Scientist: The binder covers a helix and the neighbouring strands on its target, a Dabb family protein from a Nitrospinota bacterium.

The target sequence is: MIRHVVLFKLKEGFGPEHGKRLADALTALKGSTGGLMVECETGLDVVRGGNSYDLALNTVFRSVGDLEKYRVHPEHKKVLELIGELCSTRCAVDYEIKAG

The starting minibinder is: SYSAALRRFMSEGLARGDFDPEMLRDYGLSPEQVEAVTRAVREAARERPASEASKQRILRLLADLGLTDGQAAALFIPI

Colleague: The structures and outcomes are all computed, and none comes from a binding measurement. Each mutant is compared with the parent, meaning the best design so far.

Scientist: Binder Glu22, in helix 2, grazes target Lys77. How does E22D rank against the parent?

Colleague: Level with it, as predicted, so the parent stays. The shorter Asp keeps both the charge and the marginal contact.

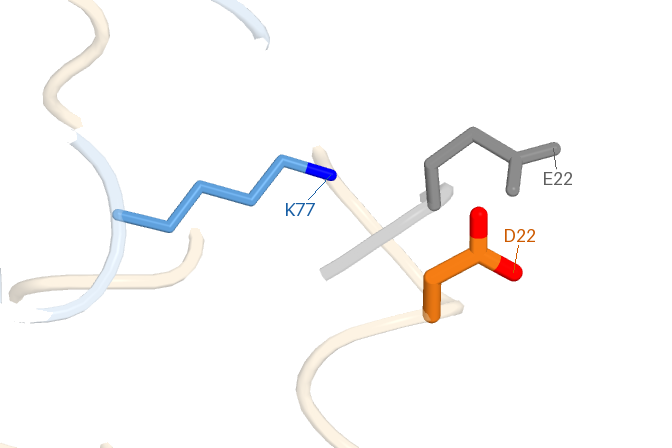
E22D near target Lys77, with the old side chain gray, the new one orange and target residues blue. Throughout, dashed lines are the polar contacts of just the one model drawn; some don't hold up in repeat predictions, and the text doesn't count them.

Scientist: Binder Gln71, in helix 5, rests against target Glu81. How does Q71D alter the interaction?

Colleague: The modelled interaction weakens. No reliable pose emerges, but an acid beside Glu81 may be repelled.

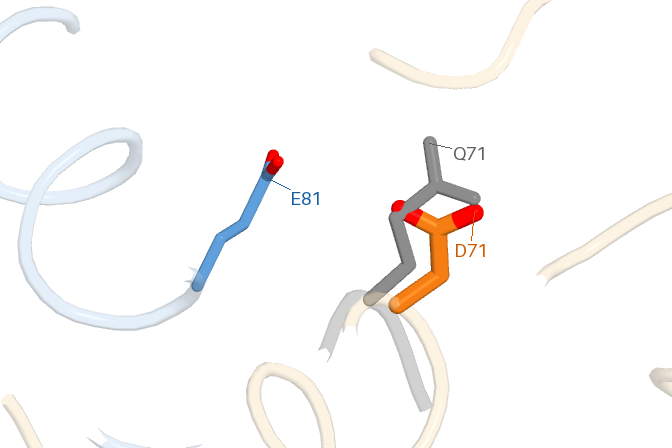
Q71D laid onto the parent's pose, beside target Glu81.

Scientist: Binder Asp20, in a loop, just reaches target Lys77. Would binding stay the same with D20R?

Colleague: Yes, it is expected to. Arg20 hydrogen-bonds to the backbone of target Arg71 and meets Leu80, but contacts lost elsewhere with target Glu81 and Arg90 may offset that.

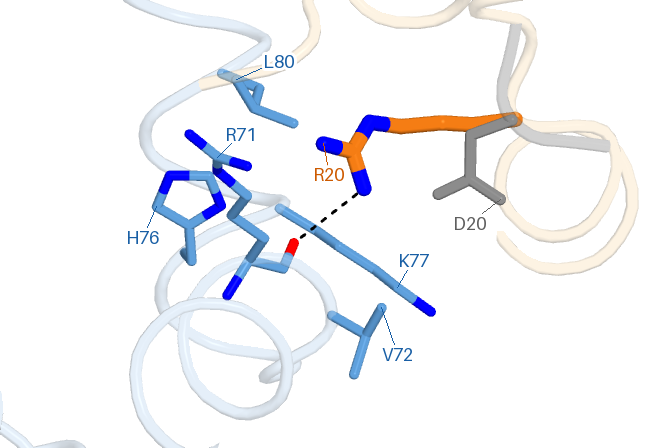
D20R with target Arg71, Lys77 and Leu80.

Scientist: Binder Phe9, in helix 1, lies across target Cys87, Ser88, Thr89 and Arg90. Should I welcome F9L or worry about it?

Colleague: Worry, since binding is predicted to worsen. The pose is uncertain, but leucine probably covers less of this stretch than a flat ring does.

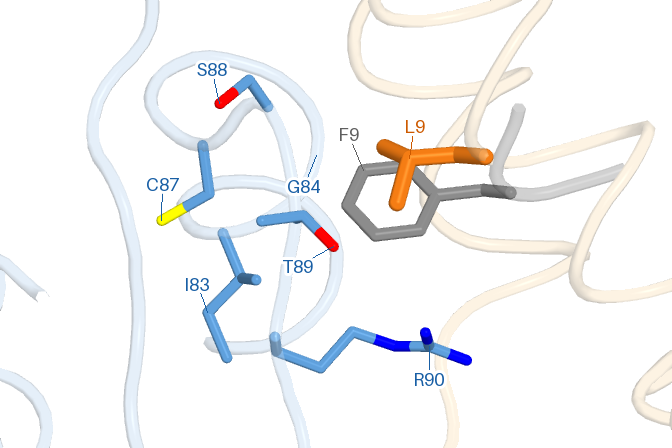
F9L with target Cys87 through Arg90.

Scientist: The binder's last residue, Ile79, contacts target Val6, Phe8, Leu80 and Ile83, with a backbone hydrogen bond to His76. Does I79L improve or worsen binding?

Colleague: Neither; the prediction is neutral. Leucine, similarly sized and hydrophobic, keeps all those contacts.

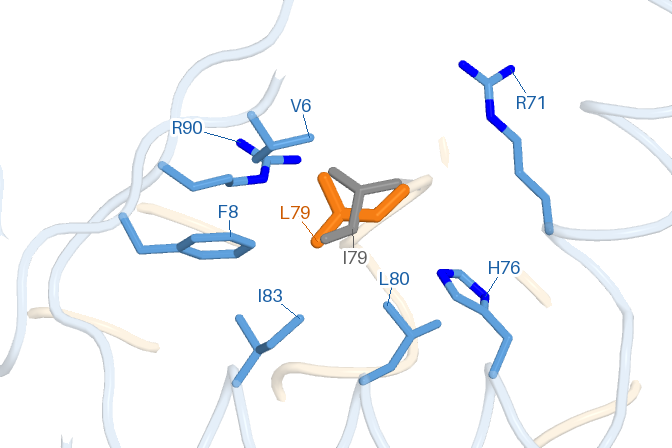
I79L among target Val6, Phe8, His76, Leu80 and Ile83.

Scientist: Binder Ala74, in helix 5, sits against target Leu80 and Glu81. Is A74R a good idea or a bad one?

Colleague: Bad; predicted binding drops, with no dependable pose. Arginine could in principle pair with Glu81, but there may be too little room.

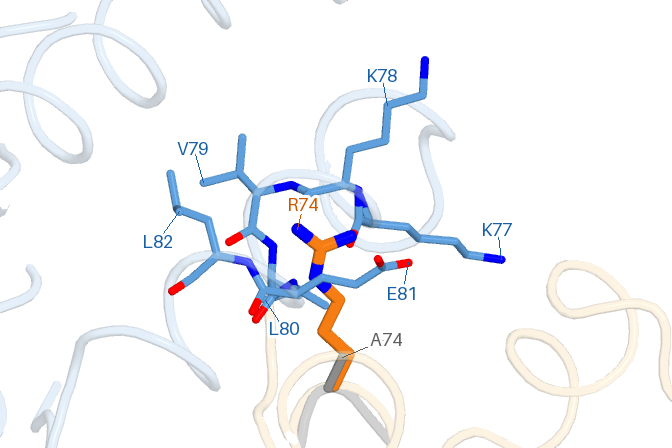
A74R laid onto the parent's pose, near target Leu80 and Glu81.

Scientist: In the binder's tail, Ile77 touches target Leu80, Ile83 and Arg90, while Ile79 occupies its hydrophobic patch. Where does I77W with I79E rank?

Colleague: Below the parent in the predictions, and its placement is unclear. The bulky ring, the charge on a hydrophobic surface, or both could be responsible.

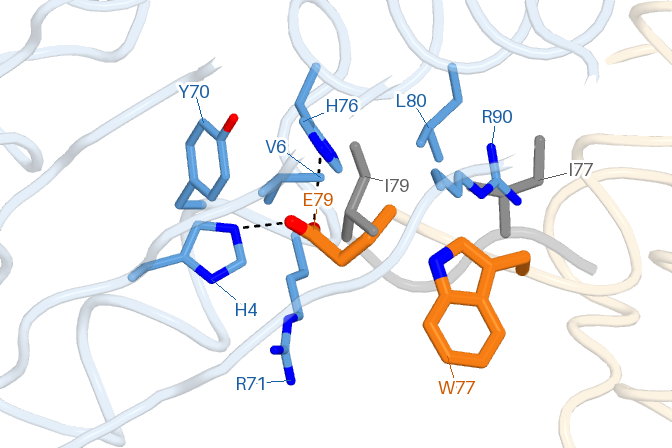
I77W and I79E with target Val6, His76, Leu80 and Arg90.

Scientist: Between them, binder Pro78 brushes target Arg90. What does P78N do to the interaction?

Colleague: It greatly enhances the predicted interaction, and this mutant becomes the parent. Asn78 only skims target Arg71 and Leu80, but binder Ile77 gains a backbone hydrogen bond to target Arg90. Removing proline's constraint may let the tail settle better.

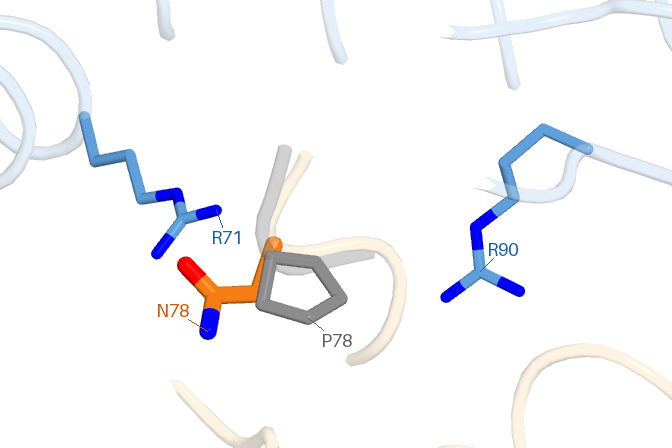
P78N with target Arg71 and Arg90.

Scientist: Binder Ala5, in helix 1, meets target Lys11 and Ser88, and binder Met23, in helix 2, meets target Lys77 and Leu80. Would binding be unchanged with A5E plus M23E?

Colleague: No, it is predicted to fall sharply, leaving no trustworthy pose. Despite the nearby lysines, either glutamate might spoil close packing.

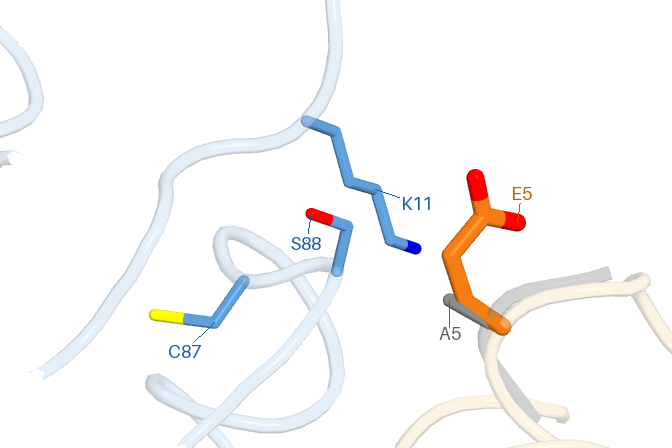
A5E with target Lys11, Cys87 and Ser88.

Scientist: Binder Ile77 still lies against target Leu80, Ile83 and Arg90. Is I77T cause for hope or concern?

Colleague: Concern, as modelled binding is far worse. The geometry is unresolved, but small, polar threonine probably covers those hydrophobic residues poorly.

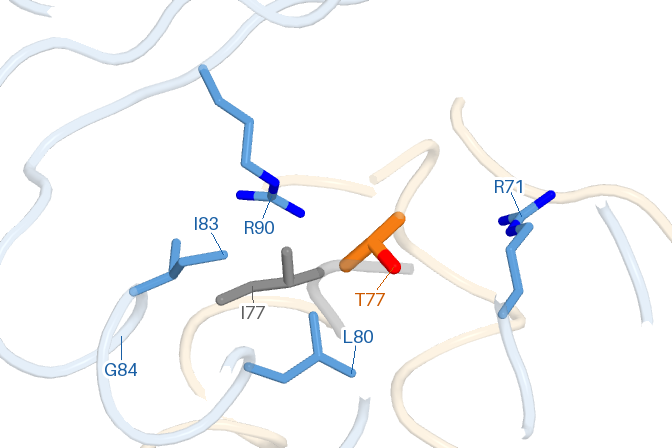
I77T with target Leu80, Ile83 and Arg90.

Scientist: Back at binder Phe9, spanning target Cys87 to Arg90, does F9V help or hurt?

Colleague: It hurts predicted binding badly, and no firm pose results. Like leucine, valine presumably lacks the ring's reach.

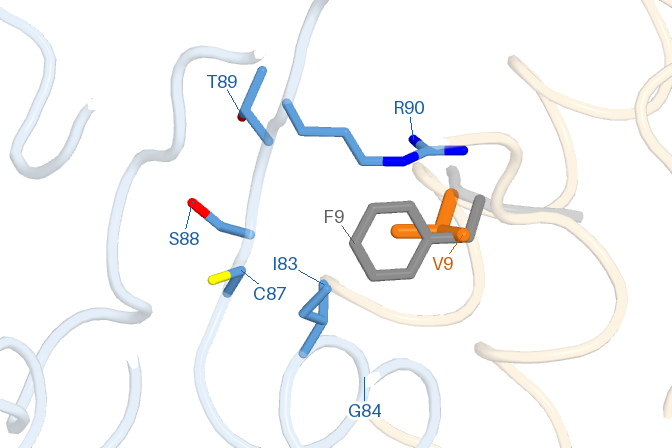
F9V with target Cys87 through Arg90.

Scientist: Binder Arg8, in helix 1, hydrogen-bonds to the backbone of target Ser88, and binder Tyr27, in helix 2, leans on target Glu81. Is R8L with Y27W a good move or a bad one?

Colleague: Good; computed affinity rises, and both mutations carry forward. Leu8 hardly reaches target Ser88 and Thr89, whereas Trp27 keeps the Glu81 packing and adds a hydrogen bond to it, plausibly through its ring NH. Binder Asp20 also gains a salt bridge to target Lys77.

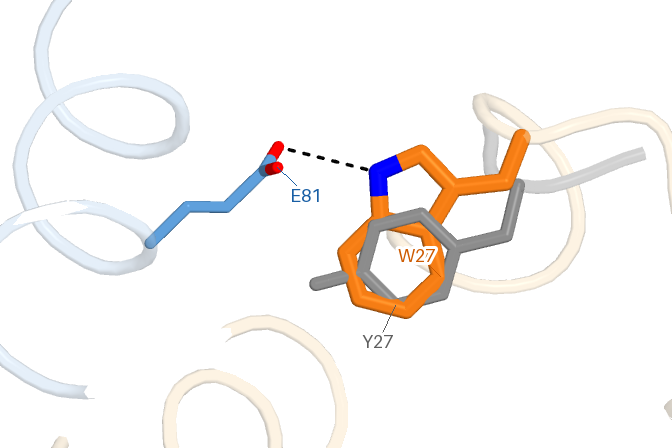
Y27W beside target Glu81.

Scientist: L8R reverts that lightly engaged binder leucine. How does it rank?

Colleague: About level in the predictions, so Leu8 stays. The restored arginine only grazes target Ser88. This points to Trp27 as the source of the previous gain.

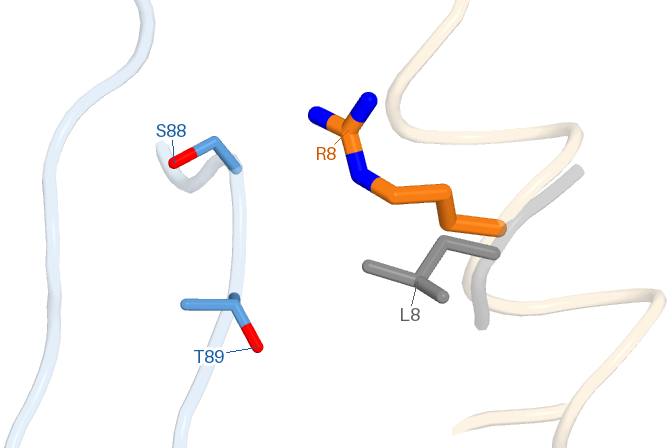
L8R with target Ser88 and Thr89.

Scientist: Binder Asp18, in a loop, has no consistent target contact. How does D18Q affect the interaction?

Colleague: It leaves the modelled interaction essentially unaltered. Gln18 brushes target Arg90, probably too lightly to matter.

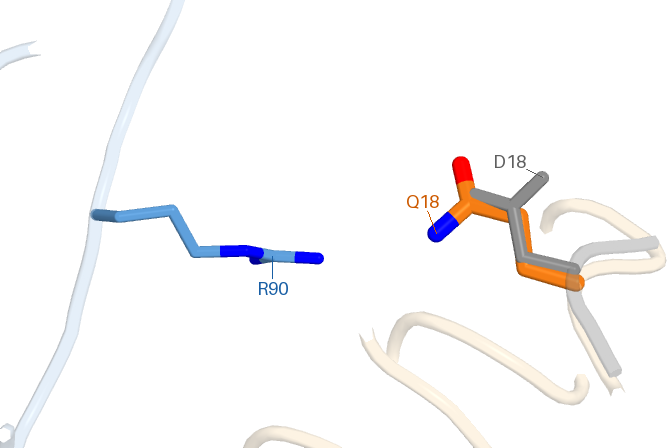
D18Q near target Arg90.

Scientist: Binder Gln71 now only skims target Glu81. Would binding hold steady with Q71L?

Colleague: No, a large decrease is predicted, without a reliable pose. So faint a contact doesn't explain that. Since aspartate also loses, a neutral polar side chain may matter here.

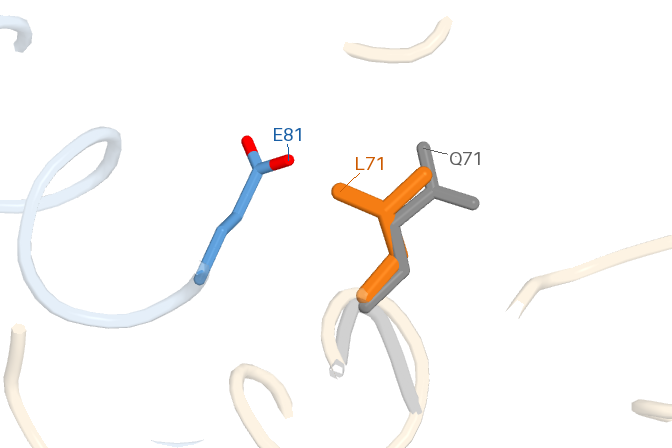
Q71L laid onto the parent's pose, beside target Glu81.

Scientist: Binder Arg16, in helix 1, sits near the like charge of target Arg90, and binder Met23 contacts target Lys77. Should R16D with M23Y please me or worry me?

Colleague: It should worry you: predicted binding is much worse. Asp16 finds no steady partner, Tyr23 still meets Lys77, and binder Ile77 loses its packing and hydrogen bond with target Arg90. That may contribute, but neither mutation can be singled out.

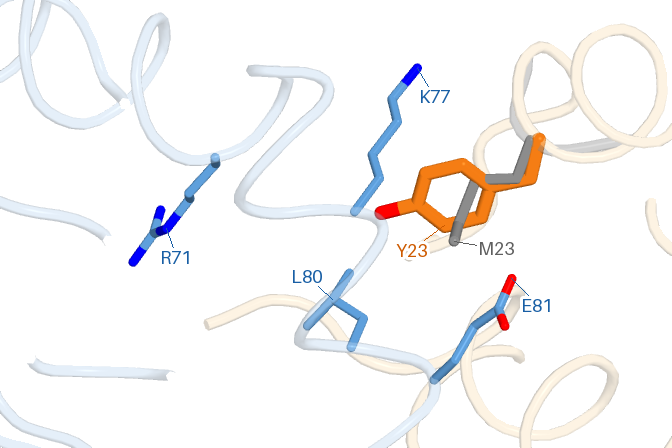
M23Y with target Lys77, Leu80 and Glu81.

Scientist: Binder Asp69, in helix 5, forms a salt bridge with target Lys11. Does D69E improve or worsen binding?

Colleague: It improves predicted binding and joins the parent. Glu69 keeps the bridge and reaches target Glu85, to which binder Gly70 adds a backbone hydrogen bond. The extra length seems to pay, even though binder Ile77 loses its hold on target Arg90.

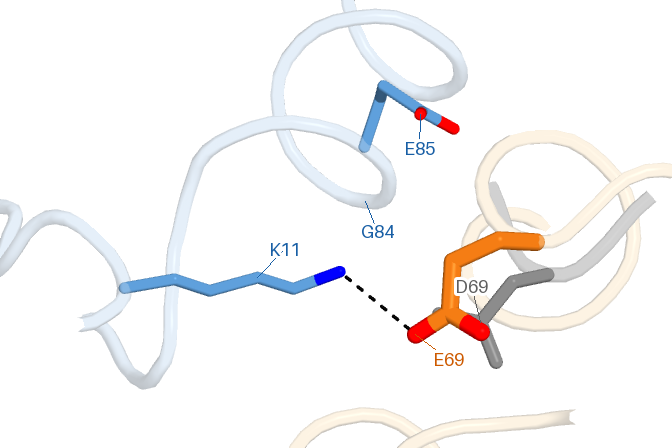
D69E with target Lys11, Gly84 and Glu85.

Scientist: With binder Phe9 on target Cys87 to Arg90, and binder Glu69 on target Lys11 and Glu85, is F9M plus E69R a good idea or a bad one?

Colleague: Bad; computed binding drops steeply. Met9 retains only target Cys87 and Thr89, while Arg69 loses the salt bridge and scarcely meets target Glu85. Reduced coverage and charge reversal could each contribute.

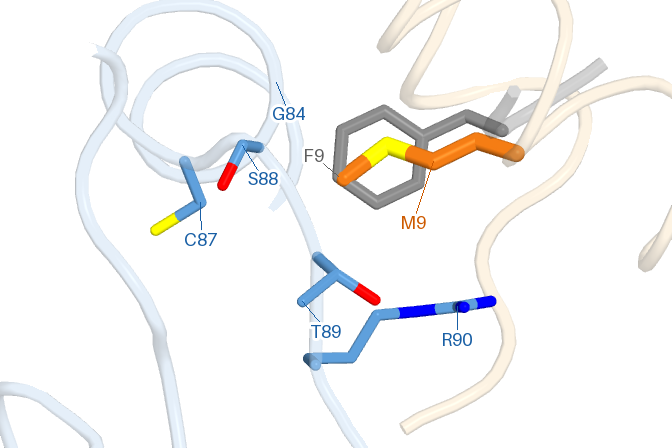
F9M with target Cys87 through Arg90.

Scientist: Which design comes out best overall?

Colleague: The one carrying R8L, Y27W, D69E and P78N, which has a confidently modelled interface and is predicted to bind far better than the start.

Its sequence is: SYSAALRLFMSEGLARGDFDPEMLRDWGLSPEQVEAVTRAVREAARERPASEASKQRILRLLADLGLTEGQAAALFINI

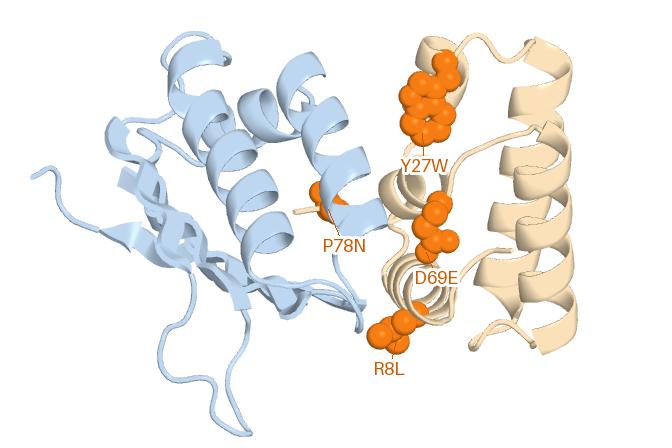
The final complex, with the target pale blue, the binder pale orange and side chains that differ from the start as orange spheres.

Scientist: What does this target want from a binder?

Colleague: The predictions favor a binder with phenylalanine at 9 across target Cys87 to Arg90, isoleucine at 77 on target Leu80 and Ile83, and isoleucine or leucine at 79 near target Val6. Between those two, asparagine at 78 is preferred to proline.

Around that packing, they favor binder Trp27 donating a hydrogen bond to target Glu81, and binder Glu69 pairing with target Lys11. The final model also has salt bridges from binder Glu12 to target Arg90 and from binder Asp20 and Asp26 to target Lys77. Binder positions 8, 18, 20 and 22 tolerate the substitutions tried.

In the binder, the predictions argue against shrinking Phe9, putting a small polar residue at 77, swapping Ala74 for something as bulky as arginine, or replacing Gln71 with aspartate or leucine. Acids at 5, 23 or 79, tryptophan at 77, tyrosine at 23 and charge reversals at 16 or 69 also look risky, though that evidence comes only from paired mutations.